# Nanobody edits against the Bacillaceae BH0206 protein

Target, BH0206 protein: MAQQQPTVNLNDVVKNHASPPPCDSLLKIDIIEAVKGQATAIWQPDASFVNGVGVVMGGFVSSAADVAMAYAVASILNEKQTFGSIHLHTTFHRPVFPGRVTVIANVKKQGRSVSYVEAELFQRDRLVATSVSSVIIKEIN

Starting nanobody (both chains numbered sequentially): EVQLVESGGGLVQAGESLRLSCAASGSISEIVQMGWYRQPPGKQREGVAAIIESSYIRYAESVKGRFAISKANAKNTVYLQMNSLRPEDTAVYYCKVITSKDPYWGQGTQVTVSS

Co-folded model of the target and the binder:
């Protein structure tokens, strides 16, 4: 059987300064707070995120939103629960450039099995992107 | 370290106004959000209003049109103008500041609106 990657408890990353999943470091995103279904992250894309037309690639914008939304969802789960994304939809309102992006995620609806979460991304005092995701809540084991 | 000093709470009659202020001081790294939360008696703390980055403003639906958030750029001070107050606005109001490093909370100020 294949070896599972070690899991990371996202609440421990924020509350106890545990090492984040490797993808957070790859994306250069730090979660400042994640409580009661709300998360705030600072995303700092550098020039390596820029696409062939001179702006940060949309896939990275969507990935930064996805990370923040994951922490927001994790903040309302107990230790016997996990989640998986059903969909991720991002609307790009303005180009994103290298530099600080503030990402704010909110769980908008918590159903029994499915939760709905949104993210807003801000750069230079403008809303540059919005993202929505539905996640399925699962019991661990 | 950041300290938040809140002022302006008190007892008022329904329909009256109050203005809260919150001054941030200390070793302030870049502020990414300033705002107000409240905790009504026997209820969980809830968001009221926020300024994201420098000027992007959000309000809770229950206060839209009655409350106005603003800030003094040079003073790291955020204000909440609360007009047309209702008994259900009774709560402890907390200032919150999120910097590029950490969130910070004020100690809270009581607002009581009598009928």
């Amino acid at each position: 059987m294949a070896q599972q990657q070690p899991t990371v408890n996202l609440n421990d990353v924020v509350k106890n300064h545990a090492s984040p999943p490797p993808c957070d470091s790859l994306l250069k995103i730090d979660i400042i707070e994640a409580v009661k279904g709300q998360a705030t992250a600072i995303w700092q894309p550098d020039a390596s995120f820029v696409n062939g037309v001179g702006v940060v690639m949309g896939g990275f914008v969507s990935s930064a939103a996805d990370v923040a939304m994951a922490y927001a969802v994790a903040s309302i789960l107990n230790e016997k629960q996990t989640f998986g994304s059903i969909h991720l939809h991002t609307t790009f309102h303005r180009p994103v450039f290298p530099g600080r992006v503030t990402v704010i995620a909110n769980v908008k609806k918590q159903g029994r099995s499915v939760s709905y979460v949104e993210a807003e991304l801000f750069q230079r005092d403008r809303l540059v992107a919005t993202s929505v995701s539905s996640v399925i809540i699962k019991e661990i084991n | 370290e950041v300290q938040l000093v809140e002022s302006g709470g008190g007892l008022v009659q329904a329909g009256e106004s109050l203005r809260l202020s919150c001054a941030a001081s200390g070793s302030i790294s870049e502020i990414v959000q300033m705002g107000w939360y409240r905790q009504p008696p026997g209820k969980q703390r809830e968001g009221v209003a926020a300024i994201i980055e420098s000027s992007y403003i959000r309000y809770a639906e229950s206060v839209k049109g009655r409350f106005a958030i603003s800030k003094a750029n040079a003073k790291n001070t955020v204000y909440l103008q609360m007009n047309s107050l209702r008994p259900e606005d009774t709560a402890v109001y907390y200032c919150k500041v999120i910097t590029s490093k950490d969130p910070y909370w004020g100690q809270g100020t009581q607002v009581t609106v009598s009928s």

Every structure and binding outcome here came from computation, and nothing was measured.

## S54->V

In the binder's CDR2, S54 hydrogen-bonded to target D125 through both side chain and backbone. With valine there, predicted affinity was essentially unchanged, and the starting sequence remained the working design. V54 kept the backbone bond and packed against D125, while binder S55 gained a bond to it, so the hydroxyl seemed dispensable.

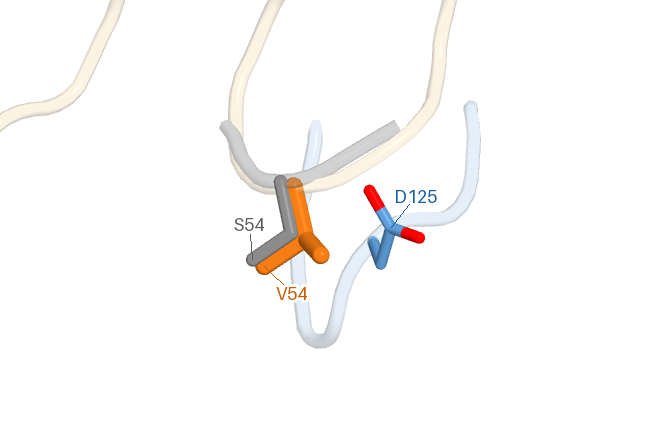
S54->V beside target D125, with the old side chain gray, the new one orange and target residues blue. Here and below, any dashes link polar atoms that lie close in one sampled model; the discussion ignores those that don't recur across predictions.

## Y56->K

Binder Y56, also in CDR2, rested against target F122. The lysine mutant was predicted to bind far worse and was dropped. It had no reliable pose to inspect, but a flexible, charged chain was probably a poor substitute for a ring against phenylalanine.

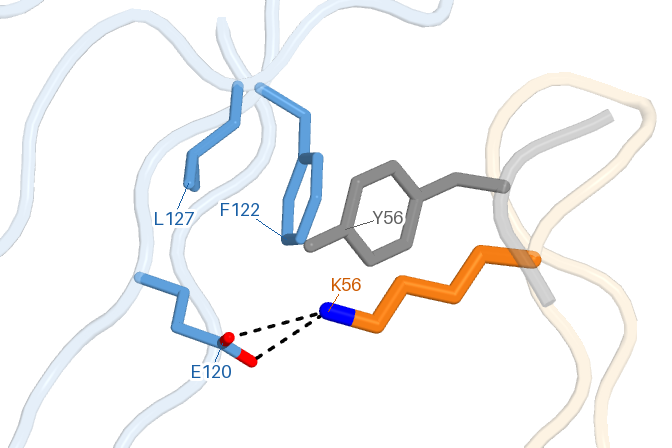
Y56->K with target E120, F122 and L127.

## P103->K

CDR3 residue P103 lay against target E33. Lysine was predicted to stabilize the complex, and this mutant became the working design. K103 still packed on E33 without a salt bridge, though a positive charge near that acid may have helped. Elsewhere, binder V32 reached target T102, the binder's R45 backbone bonded to target K36, and binder Y56 bonded to the target's L127 backbone.

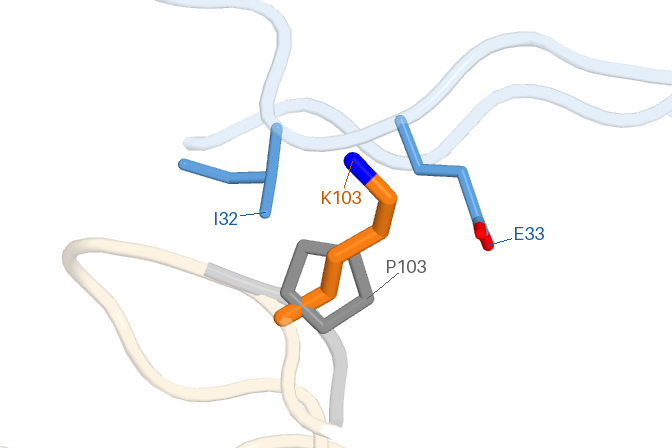
P103->K with target I32 and E33.

## I28->N + Q33->I

In CDR1, I28 had no lasting target contact, and Q33 only grazed target T40 and I104. Predicted affinity rose, and both edits were carried forward. N28 stayed off the target, while I33 packed on I104 and binder V32 lost its contact with T102. The new hydrophobic pairing was a plausible cause, although neither edit was tested alone.

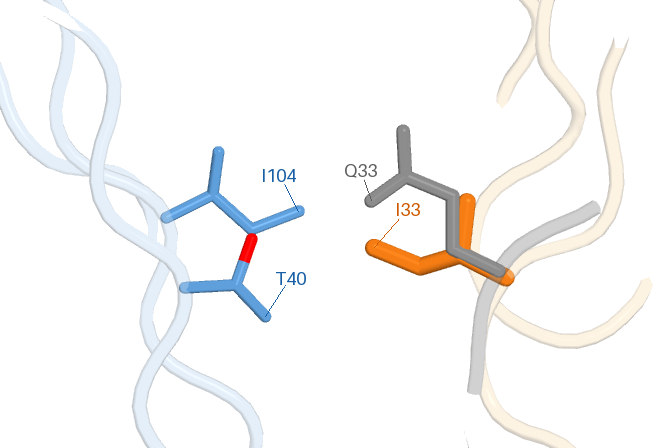
Q33->I with target T40 and I104.

## R58->K

R58 in CDR2 formed a salt bridge with target E120. This mutant was predicted to bind more weakly and was set aside. K58 kept the bridge, but binder Y56 lost its packing on target R126 and its bond to the L127 backbone. Arginine's longer reach and broad charged head may have held the loop in a better position.

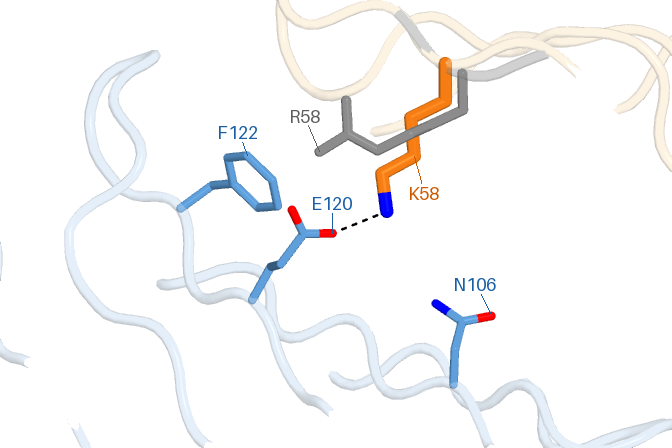
R58->K with target N106, E120 and F122.

## Y56->W

By now binder Y56 packed on target F122, R126 and L127 and bonded to the L127 backbone. With tryptophan, predicted binding was stronger, and the edit joined the working design. W56 kept those packing partners, added D125, and traded the L127 bond for bonds to the D125 side chain and backbone. Binder E53 and S55 also gained bonds to D125, while S54 lost its side-chain bond. Fuller aromatic coverage of this patch probably contributed.

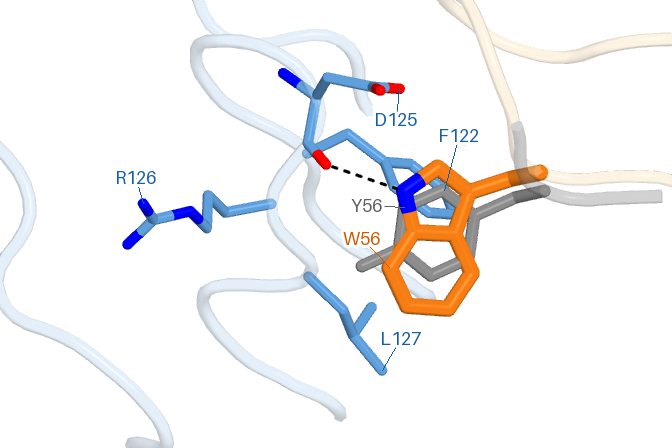
Y56->W with target F122, D125, R126 and L127.

## I52->V + E53->N

In CDR2, I52 packed on target I104 and F122. E53 formed a salt bridge with target R100, bonded to T102 and the D125 backbone, and packed on F122 and D125. Predicted affinity fell sharply, and the pair was discarded. V52 kept both partners, whereas N53 only packed on D125. Losing glutamate's charge and reach was the likelier cause, though the shorter valine may have shared the blame.

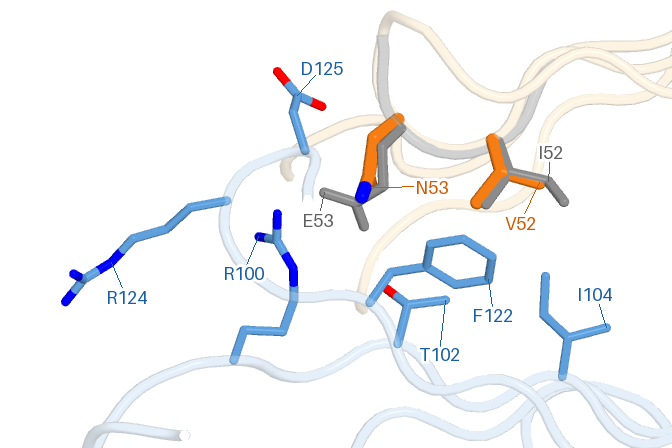
I52->V + E53->N with target R100, T102, I104, F122, R124 and D125.

## S54->P

Binder S54 now held target D125 through its backbone alone. Proline was predicted to destabilize the complex severely and was not kept. P54 packed on D125, but the hydrogen bond was gone. Despite a few gains elsewhere, binder I33 left target I104, and framework Q44 and R45 released target K36. Unlike serine or valine, proline has no backbone NH, and its rigid ring may also have shifted the pose.

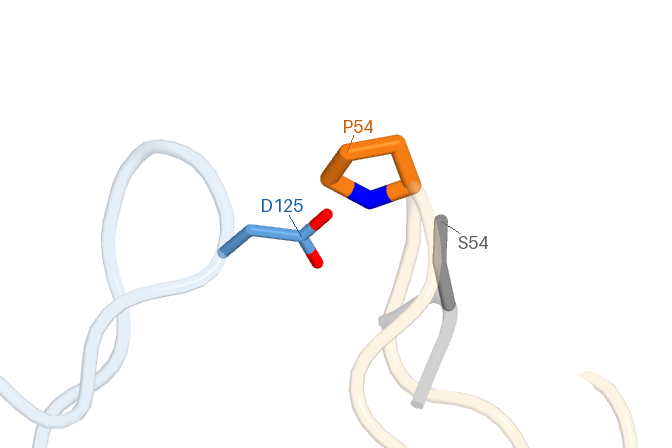
S54->P with target D125.

## I33->W + S100->W

Binder I33 packed on target I104, and S100 in CDR3 brushed target I32, I42 and R100. The double mutant was predicted to bind much more weakly, so the working design stood. W33 lost I104 and only skimmed target Q38, while W100 packed on target I42, Q44 and R100. The first ring may have been too large for its site, but the two effects could not be separated.

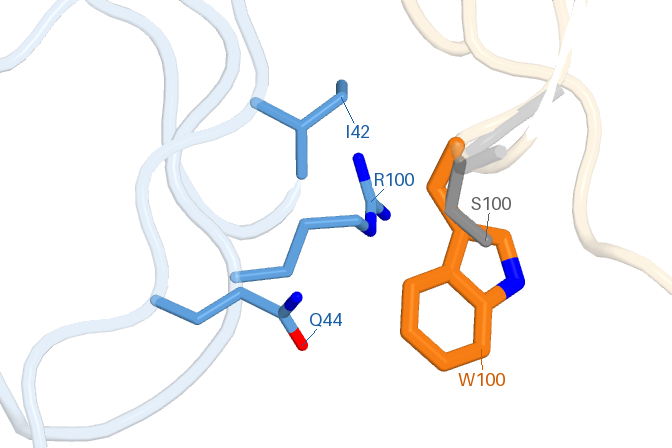
S100->W with target I42, Q44 and R100.

## S100->Y

Binder S100, with its light touch on target I32, I42 and R100, was next changed alone. Predicted binding was weaker, and serine stayed. Y100 packed on target I42 and R100, yet binder E53 now sat close to the like-charged target D125. The added bulk may have nudged the binder into a less favorable fit.

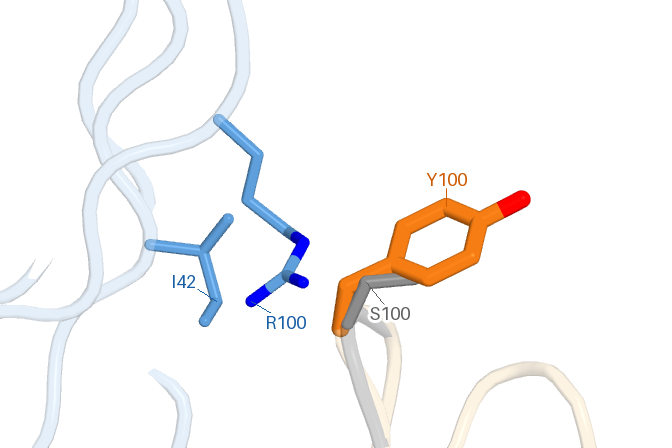
S100->Y with target I42 and R100.

## S54->G + R58->K

Binder S54 supplied a backbone bond to target D125, and R58 paired with target E120. Together the edits were predicted to destabilize the complex greatly, and neither was retained. K58 kept its bridge, but G54 made no stable contact, and binder E53 lost target F122 and the D125 backbone. Lysine alone had cost less in an earlier design, suggesting that glycine added to the loss by loosening CDR2.

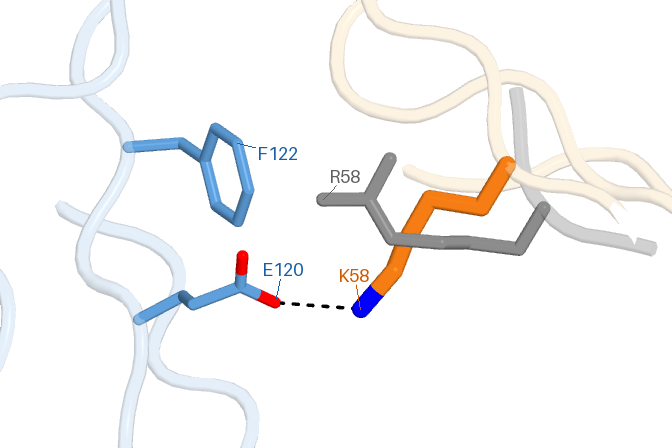
R58->K with target E120 and F122.

## R58->T + T99->F

Binder R58 bridged to target E120, while T99 in CDR3 grazed target I32 and I42. Predicted affinity dropped steeply, and the mutant was abandoned. Neither new residue held a target contact, and binder E53 again lost F122 and the D125 backbone. Short, neutral threonine could not replace the salt bridge, which probably mattered, though F99 may also have hurt.

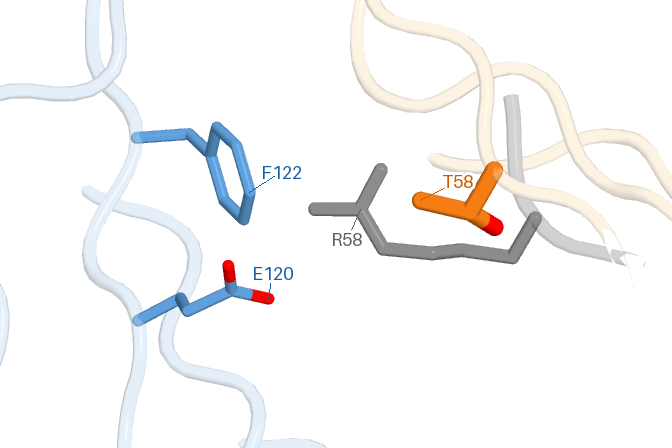
R58->T with target E120 and F122.

## W56->G + S100->H

Binder W56 covered target F122, D125, R126 and L127, whereas S100 skimmed target I32, I42 and R100. This mutant was predicted to bind far worse and went no further. Its pose was too uncertain to assign contacts. Removal of the ring at 56 was the main suspect, as with lysine earlier, but histidine's share was unknown.

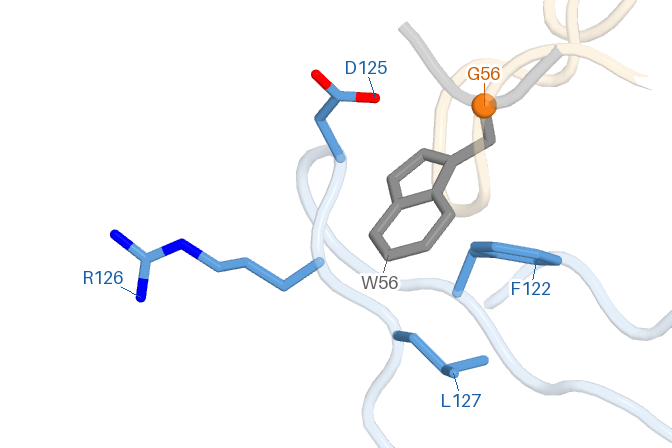
W56->G, laid onto the earlier design's pose, with target F122, D125, R126 and L127.

## I52->V + S100->L

Binder I52 sat on target I104 and F122, and S100 lightly met target I32, I42 and R100. Predicted affinity fell, leaving the working design as it was. V52 kept its partners and L100 packed on target I42 and R100, but binder V32 lost I42. Leucine may have crowded that neighbor, although valine's smaller surface could also have counted.

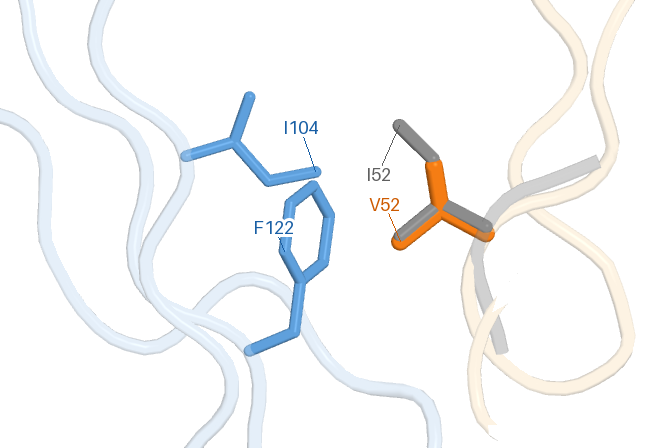
I52->V with target I104 and F122.

## S100->F

Phenylalanine replaced binder S100 at its glancing contact with target I32, I42 and R100. The edit was predicted to destabilize the complex and was rejected. F100 packed only on I42, and binder E53 again approached the negative charge of target D125. The resemblance to tyrosine pointed to ring bulk, rather than the hydroxyl, as the problem.

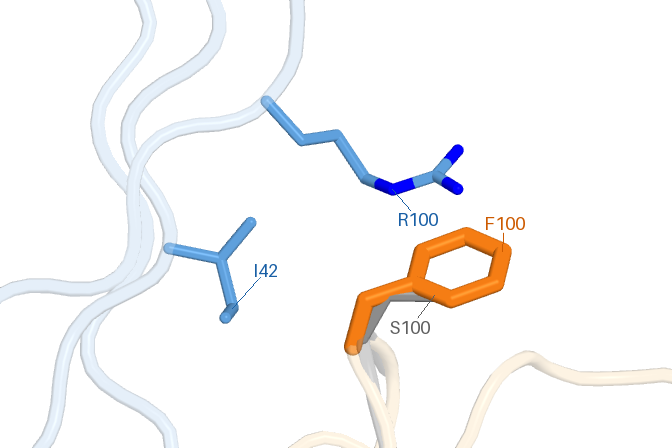
S100->F with target I42 and R100.

## K101->T

K101 in CDR3 made only marginal contact with target I32. Predicted binding held about level, and the working design kept lysine. T101 touched I32 just as lightly, suggesting that neither length nor charge mattered much here.

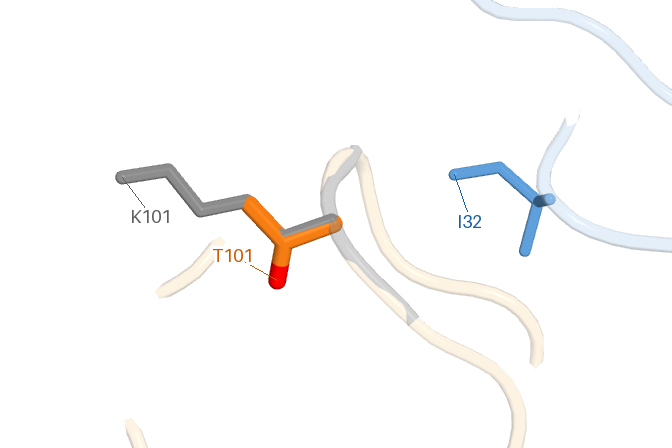
K101->T with target I32.

## I98->H + D102->N

In CDR3, I98 packed on target I32 and T40, and D102 grazed I32. The pair was predicted to bind worse and was not adopted. H98 kept both partners and added a hydrogen bond to target E33, while N102 still grazed I32. The contacts did not explain the loss.

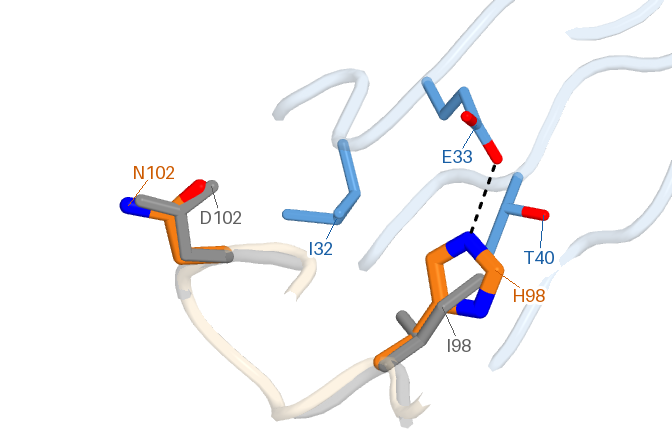
I98->H + D102->N with target I32, E33 and T40.

## W56->F

Binder W56 packed on target F122, D125, R126 and L127 and hydrogen-bonded to D125. Phenylalanine left predicted affinity about the same, and tryptophan was retained. F56 preserved the packing without those bonds, implying that the aromatic surface mattered more than the hydrogen bonding.

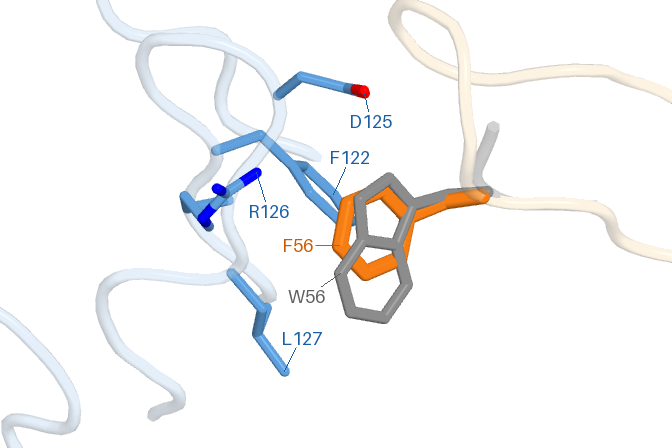
W56->F with target F122, D125, R126 and L127.

## The final design

The best design carried I28->N + Q33->I + Y56->W + P103->K. It was predicted to bind far more tightly than the start, with a confidently modelled interface.

Final sequence: EVQLVESGGGLVQAGESLRLSCAASGSNSEIVIMGWYRQPPGKQREGVAAIIESSWIRYAESVKGRFAISKANAKNTVYLQMNSLRPEDTAVYYCKVITSKDKYWGQGTQVTVSS

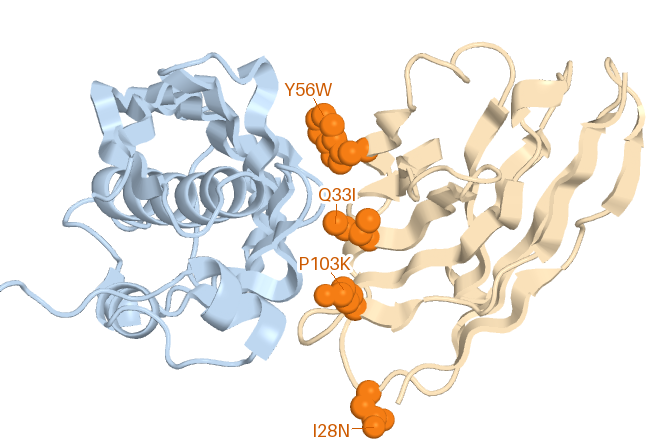
The final complex, with the target pale blue, the binder pale orange and side chains that differ from the start as orange spheres.

## What this target wants from a binder

The predictions favored an aromatic residue at binder position 56, tryptophan or phenylalanine, against target F122 and D125 through L127. Isoleucines at binder 33 and 52 covered target I104, with I98 on target I32 and T40 and V32 on target I42. Charges complemented this packing: binder E30 and E53 met target R100, R58 met E120, and K96 and K103 lay at E33. Framework Q44 and R45 bonded to target K36.

The predictions also favored serine or valine at binder 54, preserving the backbone bond to target D125, and a small residue at binder 100. They argued against removing the ring at 56, proline at 54, aromatic bulk at 100, and even lysine in place of R58. Tryptophan at 33, valine at 52, asparagine at 53, glycine at 54 and histidine at 98 appeared only in paired edits with weaker predicted binding, so the case against each was less certain.